# Designing a minibinder against restriction endonuclease subunit S

The target is restriction endonuclease subunit S from Lactobacillaceae, possibly a single domain of it.

Target sequence: MHYDEYFSNVFLNICNIAILNTWQKRSLSEIASIIMGQSPSSKNYTTDTNDSILVQGNADLHLGQIVPRVWTKQITKMARSNALILTVRAPVGQVAITNSCVVLGRGVAGITGPAILYYVFQYLNTSHYWERVSSGSTFDAINSNDLENIPVTLPNSVEQDKIFIALKKIDNLIAVNQRNLQYVKLCKIQFKDHQILPTERCFST

Starting binder: EEEEEEEDEEEEELRRELAEAHRETLRLLREAAADDDDDDDAESAEEEFNQIIEELRSSSARGALELVVAHLQQYIKRFREA

Here is the predicted structure of the unmutated complex.
């Protein structure tokens, strides 16, 4: 009796661990909150950095971050800090994480959910997901139903955090490498254009 | 039986893709470091990158490897276009 109960409890615990570590397919709306953007009236656009940041589309995203261009006095829809910002107008599927509260124009959506979703959406882009769901035609926009039904396959939250941390560390290593590449490119352009040779920073005079 | 063999082939292909993306990313990291006099920072970055990849390879499910491969391939593409 005790022996059989002990075996059953151990087996159930093993099954629960396996289920928790199994990657499960769910729709995006099951794991995240989605806010579709709504543009303020253009009369309310400003250049005053004390106003709210307006994210209109891809022009406001750079390397996974929001780079503000336009501000607004009219607050329509907002995303909070650490939300994922996704472009829903051309180019569709570009993604960033905001480090501040931002107003969402109609060219973007805000997604609040597991941090790993940032890399999931990058994967969707590199695997050409948006092209596949558009039935081969030009994909002009992502609507709320399209977002809500995105299939997302994720492990438990502990495993998600491990994967996210690893990918983030790789991003940090890549960012350093990209900065060095840009400097080398600038030196090569100057050298190629017969400009004065780089001075003490690249060569001794 | 046939489904099981296809899944094994897909996972094996994914691990080959990871190994190739790993080697290419290392080559690109070394190429950028060759123009920089700070060898200690470059060597530490390579060691950290290799450790991260080894941990992911040894302990991660297919879904994790897919995310990593896609991420590395995106970096390689950006480097080639820059």
């Amino acid at each position: 009796m005790h022996y059989d109960e002990y075996f059953s409890n151990v087996f159930l615990n093993i099954c629960n661990i396996a289920i928790l570590n199994t990657w499960q397919k769910r729709s995006l709306s099951e794991i995240a909150s989605i806010i579709m953007g709504q543009s303020p009236s253009s009369k309310n656009y400003t250049t005053d950095t004390n106003d709210s940041i307006l994210v209109q589309g891809n022009a406001d995203l750079h390397l996974g971050q929001i780079v503000p261009r336009v501000w607004t006095k009219q607050i329509t829809k907002m995303a909070r800090s650490n939300a994922l910002i996704l472009t829903v107008r051309a180019p569709v599927g570009q993604v960033a994480i905001t480090n501040s509260c931002v107003v969402l124009g109609r060219g973007v959506a805000g997604i609040t959910g597991p941090a790993i979703l940032y890399y999931v959406f990058q994967y969707l882009n590199t695997s050409h997901y948006w092209e596949r769901v558009s039935s081969g035609s030009t994909f002009d926009a992502i609507n709320s139903n399209d977002l809500e039904n995105i299939p997302v396959t994720l492990p438990n939250s502990v495993e998600q955090d491990k994967i996210f941390i690893a990918l983030k560390k790789i991003d940090n290593l890549i960012a350093v490498n990209q900065r060095n590449l840009q400097y080398v490119k600038l030196c090569k352009i100057q050298f190629k254009d017969h400009q004065i040779l780089p001075t003490e920073r690249c060569f001794s005079t | 039986e046939e489904e099981e063999e296809e899944e094994d082939e897909e996972e094996e292909e994914l691990r080959r893709e990871l190994a190739e993306a790993h080697r290419e990313t290392l080559r690109l990291l070394r190429e950028a470091a060759a123009d920089d006099d700070d060898d200690d920072d470059a060597e530490s970055a390579e060691e950290e990158f290799n450790q991260i990849i080894e941990e992911l390879r040894s302990s991660s499910a297919r879904g994790a490897l897919e995310l990593v491969v896609a991420h590395l391939q995106q970096y390689i593409k950006r480097f080639r276009e820059a």

All structures and outcomes here come from computational predictions of the interface rather than from measurements.

## 1. L72D

L72, on the binder's third helix, grazes target I170. Will L72D let the binder engage the target more strongly?

No, far less strongly, the prediction says. The candidate has no reliable pose, possibly because aspartate brings a charge into nonpolar surroundings. The starting binder remains the working design.

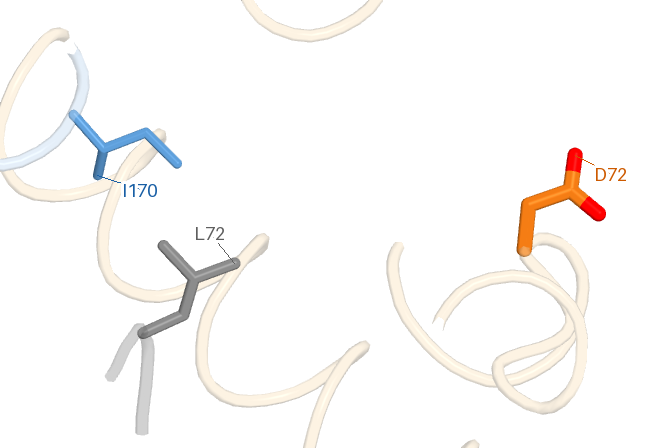
L72D overlaid on the earlier pose near target I170, with the old side chain gray, the new one orange and target residues blue. Only one of the repeated predictions is pictured each time, with dashes for its possible hydrogen bonds; a bond that most other predictions lack is treated as absent in the text.

## 2. F49N and A61F

Binder F49, on helix 2, rests against target I170, while A61, in a binder loop, meets target W23. How is binding affected by F49N with A61F?

Predicted binding falls sharply, and the pair is dropped. The binder cannot be placed confidently. Lost hydrophobic packing or a crowded loop could each be responsible.

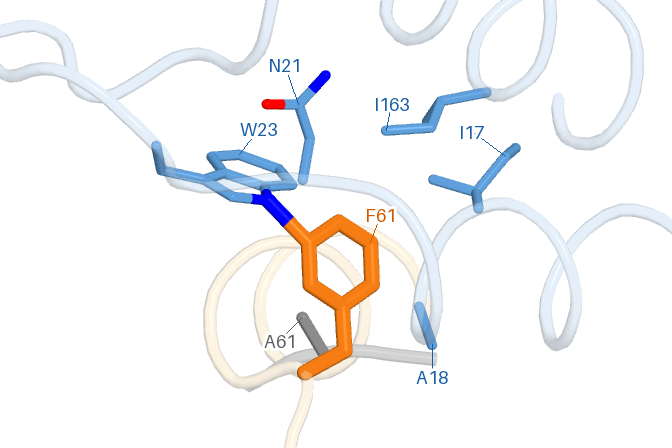
A61F with target I17, A18, N21, W23 and I163.

## 3. I52Y and A61I

I52, on binder helix 2, nestles among target A166, K169 and I170, and binder A61 contacts target W23. Which binds more strongly, the working design or a candidate with I52Y and A61I?

The working design, by a wide predicted margin. No dependable pose emerges. Both substitutions add bulk, so either might overfill its site.

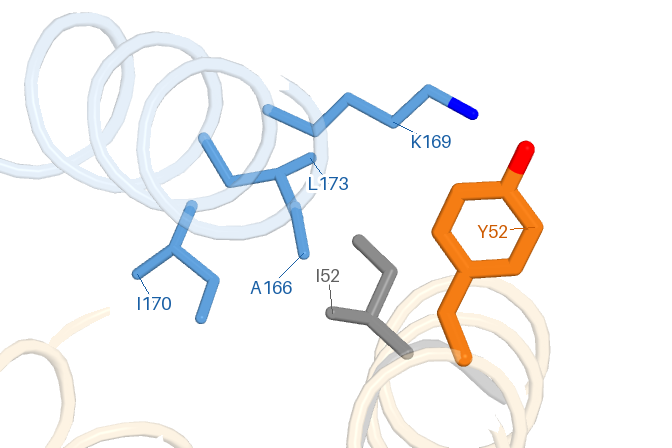
I52Y overlaid on the earlier pose, with target A166, K169, I170 and L173.

## 4. D36G and A70I

The binder's loop residue D36 has no lasting target contact, while its A70, on helix 3, lies against target Y123. Will D36G with A70I strengthen binding?

No, binding is predicted to be much weaker, and neither is kept. The pose is uncertain. Isoleucine may crowd the target's ring, or glycine may loosen the loop.

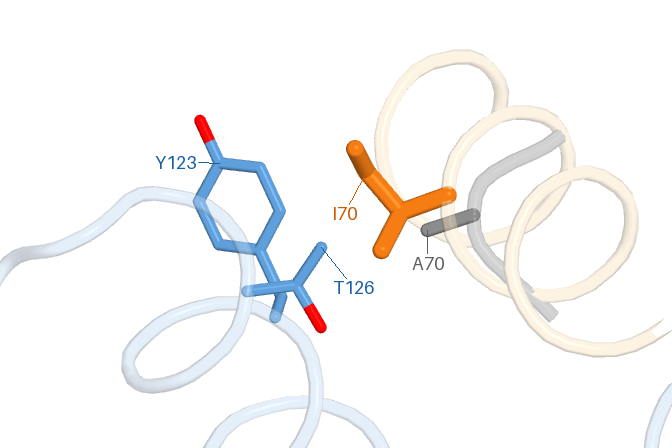
A70I with target Y123 and T126.

## 5. L29F and A45H

Binder L29, on helix 1, contacts target N177, and binder A45, on helix 2, just reaches target L173. What do L29F and A45H do to binding?

They improve it in the prediction, and both enter the working design. The phenylalanine spans target L173, I174 and N177, and the histidine settles against L173. Fuller coverage of this target helix probably helps, though the credit cannot be divided.

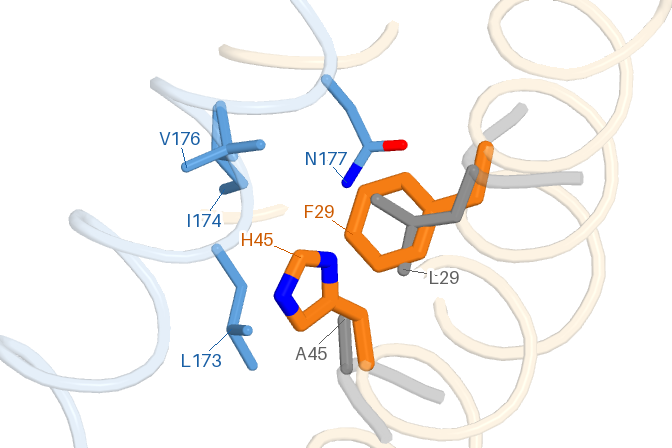
L29F and A45H with target L173, I174, V176 and N177.

## 6. E66L and Q74F

On binder helix 3, E66 leans on target Y123, and Q74 brushes target Q122 and T126. How does E66L with Q74F rank against the working design?

The working design is predicted to bind far more strongly and stays. The candidate lacks a trustworthy pose, so contacts cannot explain the cost of making these polar positions hydrophobic.

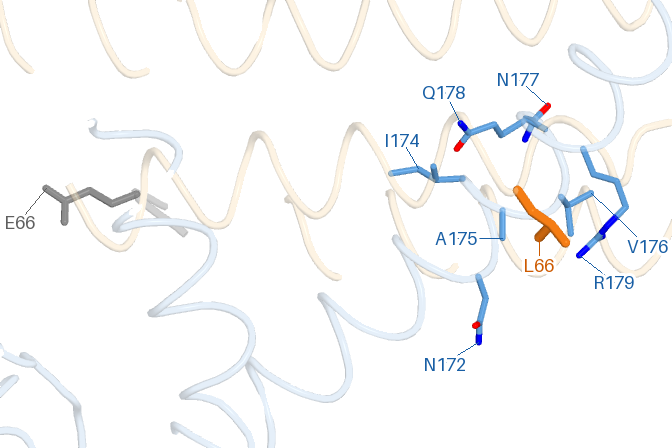
E66L overlaid on the earlier pose, with target residues including I174, N177 and Q178.

## 7. V68M

V68, on binder helix 3, sits against target L167. Will V68M give a tighter hold?

No, the modelled hold is weaker, so valine stays. Methionine reaches target I170 as well as L167, but touching more need not mean fitting better. Its long, flexible chain may be awkward to accommodate.

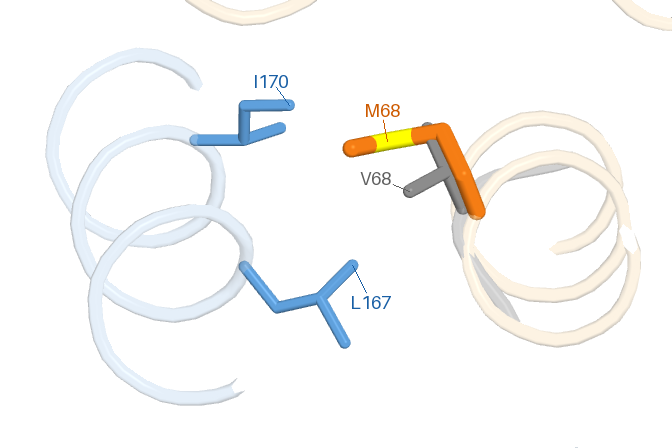
V68M with target L167 and I170.

## 8. D35L and I52V

Binder loop residue D35 skims target V184 and E200, while binder I52 contacts target A166, K169 and I170. How does binding respond to D35L with I52V?

Negatively, by the computation, and both are set aside. Leucine only grazes target V184, and valine keeps isoleucine's partners. The smaller valine may pack less snugly, but this pair alone cannot show that.

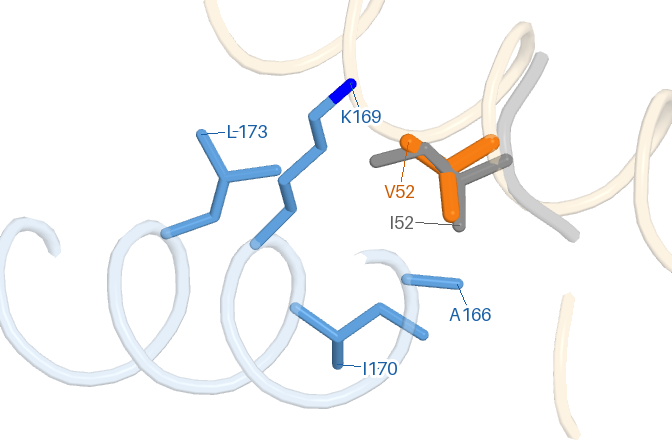
I52V with target A166, K169, I170 and L173.

## 9. L67V

L67, on binder helix 3, fits against target I116, V120 and Y123. Which binds more strongly, L67V or the working design?

The working design is far ahead in predicted binding and is retained. Valine makes only glancing contact with target Y119 and L167, and the pose shifts. Binder A61 and A64 leave target W23, and binder H71 loses its hydrogen bond to target Q122. Leucine's reach seems to anchor the whole arrangement.

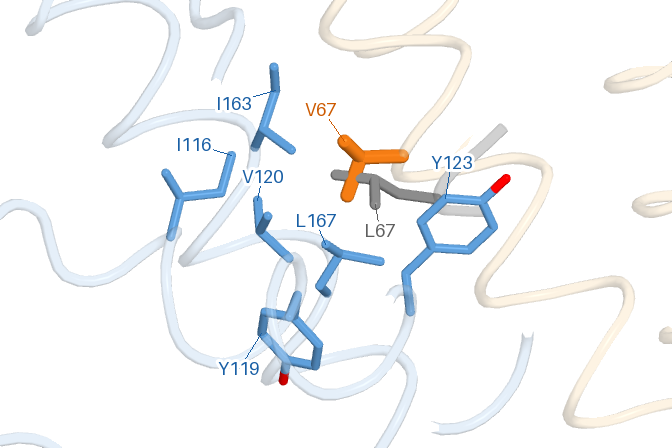
L67V with target I116, Y119, V120, Y123, I163 and L167.

## 10. A70S and L72Y

Binder A70 now contacts target Y123 and T126, while binder L72 lightly touches target I170 and I174. Will A70S with L72Y engage the target more firmly?

No, far less firmly in the model, and the pair is discarded. No convincing pose is found. Serine's polarity or tyrosine's bulk could disturb the seating of helix 3.

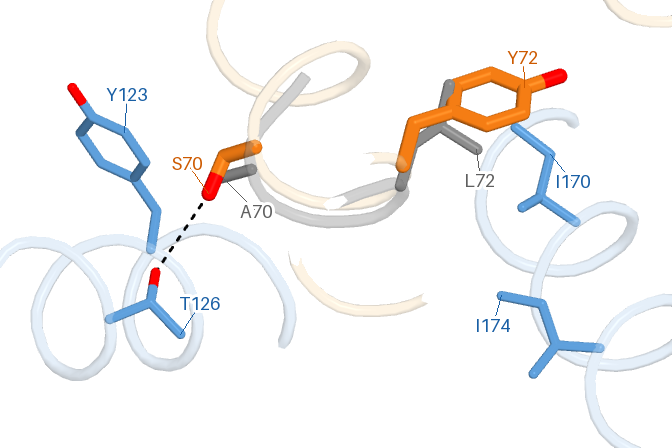
A70S and L72Y with target Y123, T126, I170 and I174.

## 11. F29I and D37N

Binder F29 covers target L173, I174 and N177, whereas D37, in a binder loop, makes no stable target contact. How is binding affected by F29I with D37N?

It is predicted to suffer greatly, so the working design stands. Isoleucine retains only target N177, and asparagine gains no partner. Losing the ring's hydrophobic contacts is the likelier cause, although D37N is not tested separately.

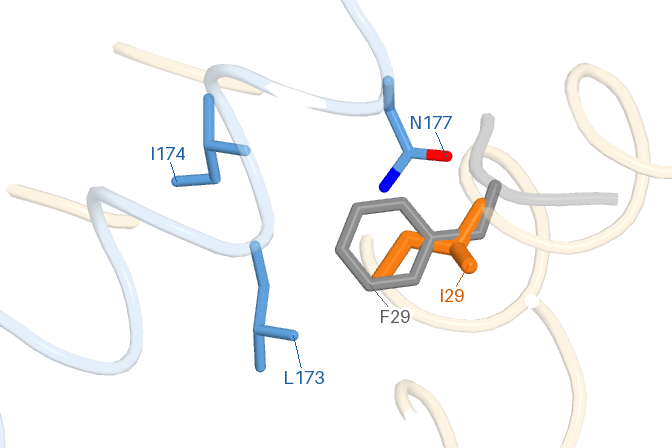
F29I with target L173, I174 and N177.

## 12. S59N and E66D

S59, on binder helix 2, has no regular partner on the target, and binder E66 lies against target Y123. Is the working design or S59N with E66D the stronger binder?

Neither; the predictions look equivalent, and nothing is carried forward. Asparagine makes no lasting contact, and aspartate still meets target Y123, apparently preserving what glutamate supplies.

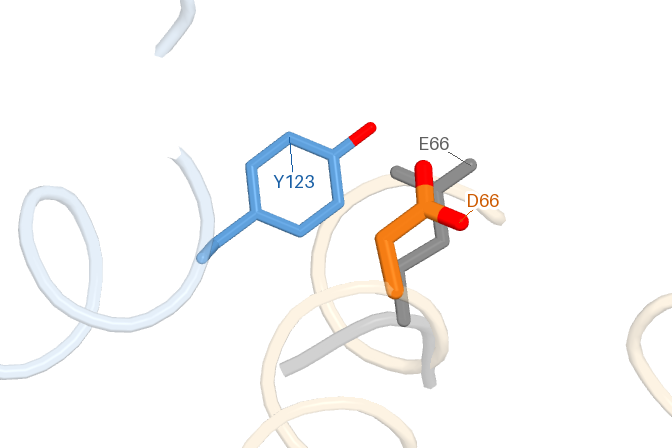
E66D with target Y123.

## 13. I52V

Binder I52 still sits among target A166, K169 and I170. Will I52V on its own strengthen binding?

No, predicted binding weakens, and isoleucine stays. Valine touches the same residues, so the contacts alone do not explain the loss. Being one carbon smaller, it probably fills the space less completely, which may also account for candidate 8.

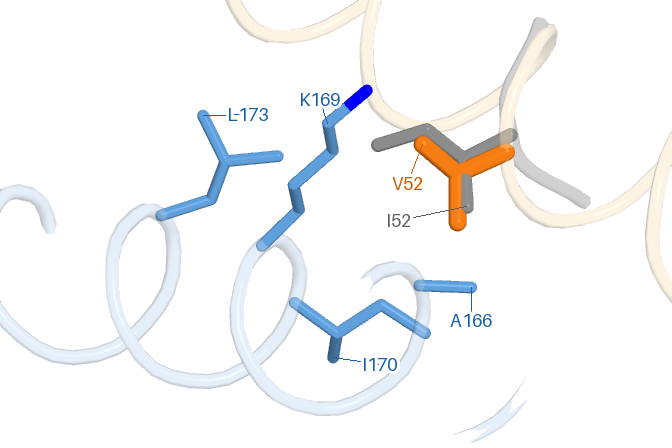
I52V with target A166, K169, I170 and L173.

## 14. E66Q

Binder E66 holds a negatively charged side chain against target Y123. How is binding affected by E66Q?

It isn't, really, according to the prediction, and glutamate remains. Glutamine keeps the same contact, suggesting that the charge matters little here.

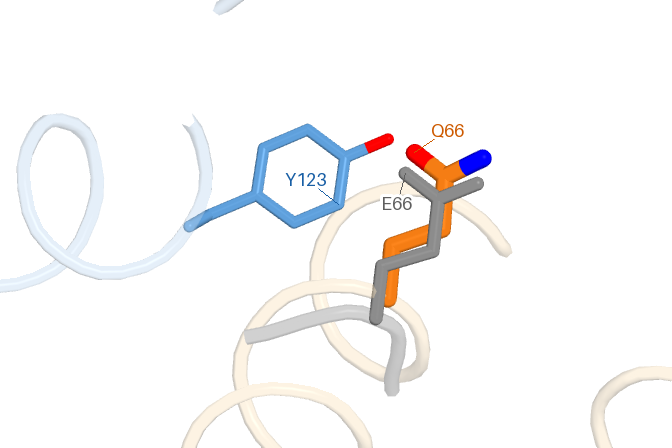
E66Q with target Y123.

## 15. Y75R

Y75, on binder helix 3, rests on target I174. Which binds more strongly, Y75R or the working design?

The candidate appears stronger in the prediction and becomes the working design. Arginine keeps the contact with target I174 and adds a salt bridge to target D171. Binder H45 also gains packing against target V176 and a hydrogen bond to target N177. Arginine likely suits this spot because its nonpolar stem packs while its charged tip pairs with the acid.

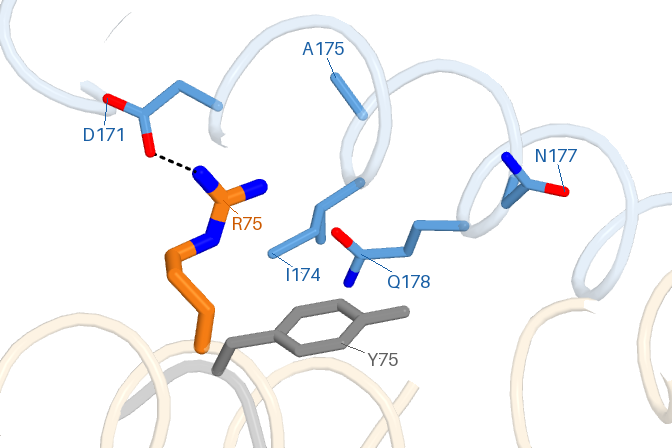
Y75R with target D171, I174, A175, N177 and Q178.

## 16. R75Y and A82Y

Binder R75 engages target D171 and I174, while the binder's terminal A82 brushes target Q178, Q182 and K185. Will R75Y with A82Y grip the target more strongly?

No, less strongly as modelled, so neither is adopted. Binder Y75 contacts target I174 and Q178, and binder Y82 meets target K185, but the salt bridge disappears. Binder H45 also loses its hydrogen bond to target N177, and binder F79 its contact with target Q178. The added packing apparently cannot offset these losses.

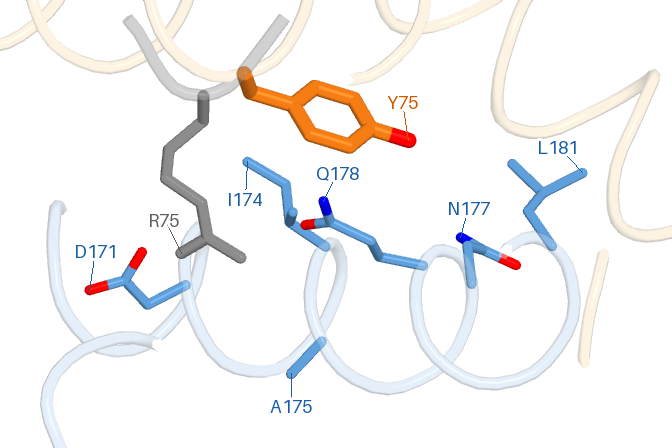
R75Y with target D171, I174, A175, N177, Q178 and L181.

## The resulting design

The best design is candidate 15, carrying L29F, A45H and Y75R. It is predicted to bind far better than the starting binder, with a confidently modelled interface.

Final binder: EEEEEEEDEEEEELRRELAEAHRETLRLFREAAADDDDDDDAESHEEEFNQIIEELRSSSARGALELVVAHLQQRIKRFREA

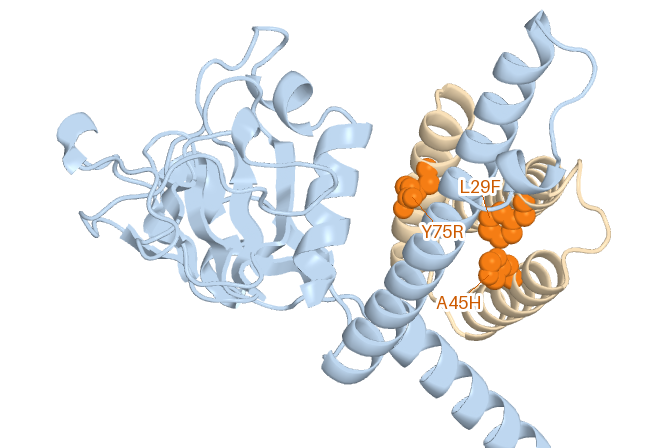
The whole final complex, with the target pale blue, the binder pale orange and the side chains from L29F, A45H and Y75R as orange spheres.

## What this target wants from a binder

The predictions favor a closely fitted hydrophobic center. Binder L67 lies against target I116, V120 and Y123, binder V68 against target L167, and binder F49 and I52 around target I170. Size matters in both directions: shortening binder position 52 or 67 to valine weakens predicted binding, as does lengthening 68 to methionine.

Around that center, they favor binder F29 and H45 together, laying their rings along the target helix from L173 to N177. Arginine at binder position 75 complements target D171, while binder H71, never varied, hydrogen-bonds to target Q122 and D171. Binder position 66 accepts glutamate, aspartate or glutamine.

The predictions also argue against enlarging binder A61 beside target W23, replacing binder A70 beside target Y123, or putting aspartate at binder position 72. Asparagine at 49, tyrosine at 72 and hydrophobic residues at 66 and 74 look risky for the binder too. Of these warnings, only L72D is tested alone, so the others remain tentative.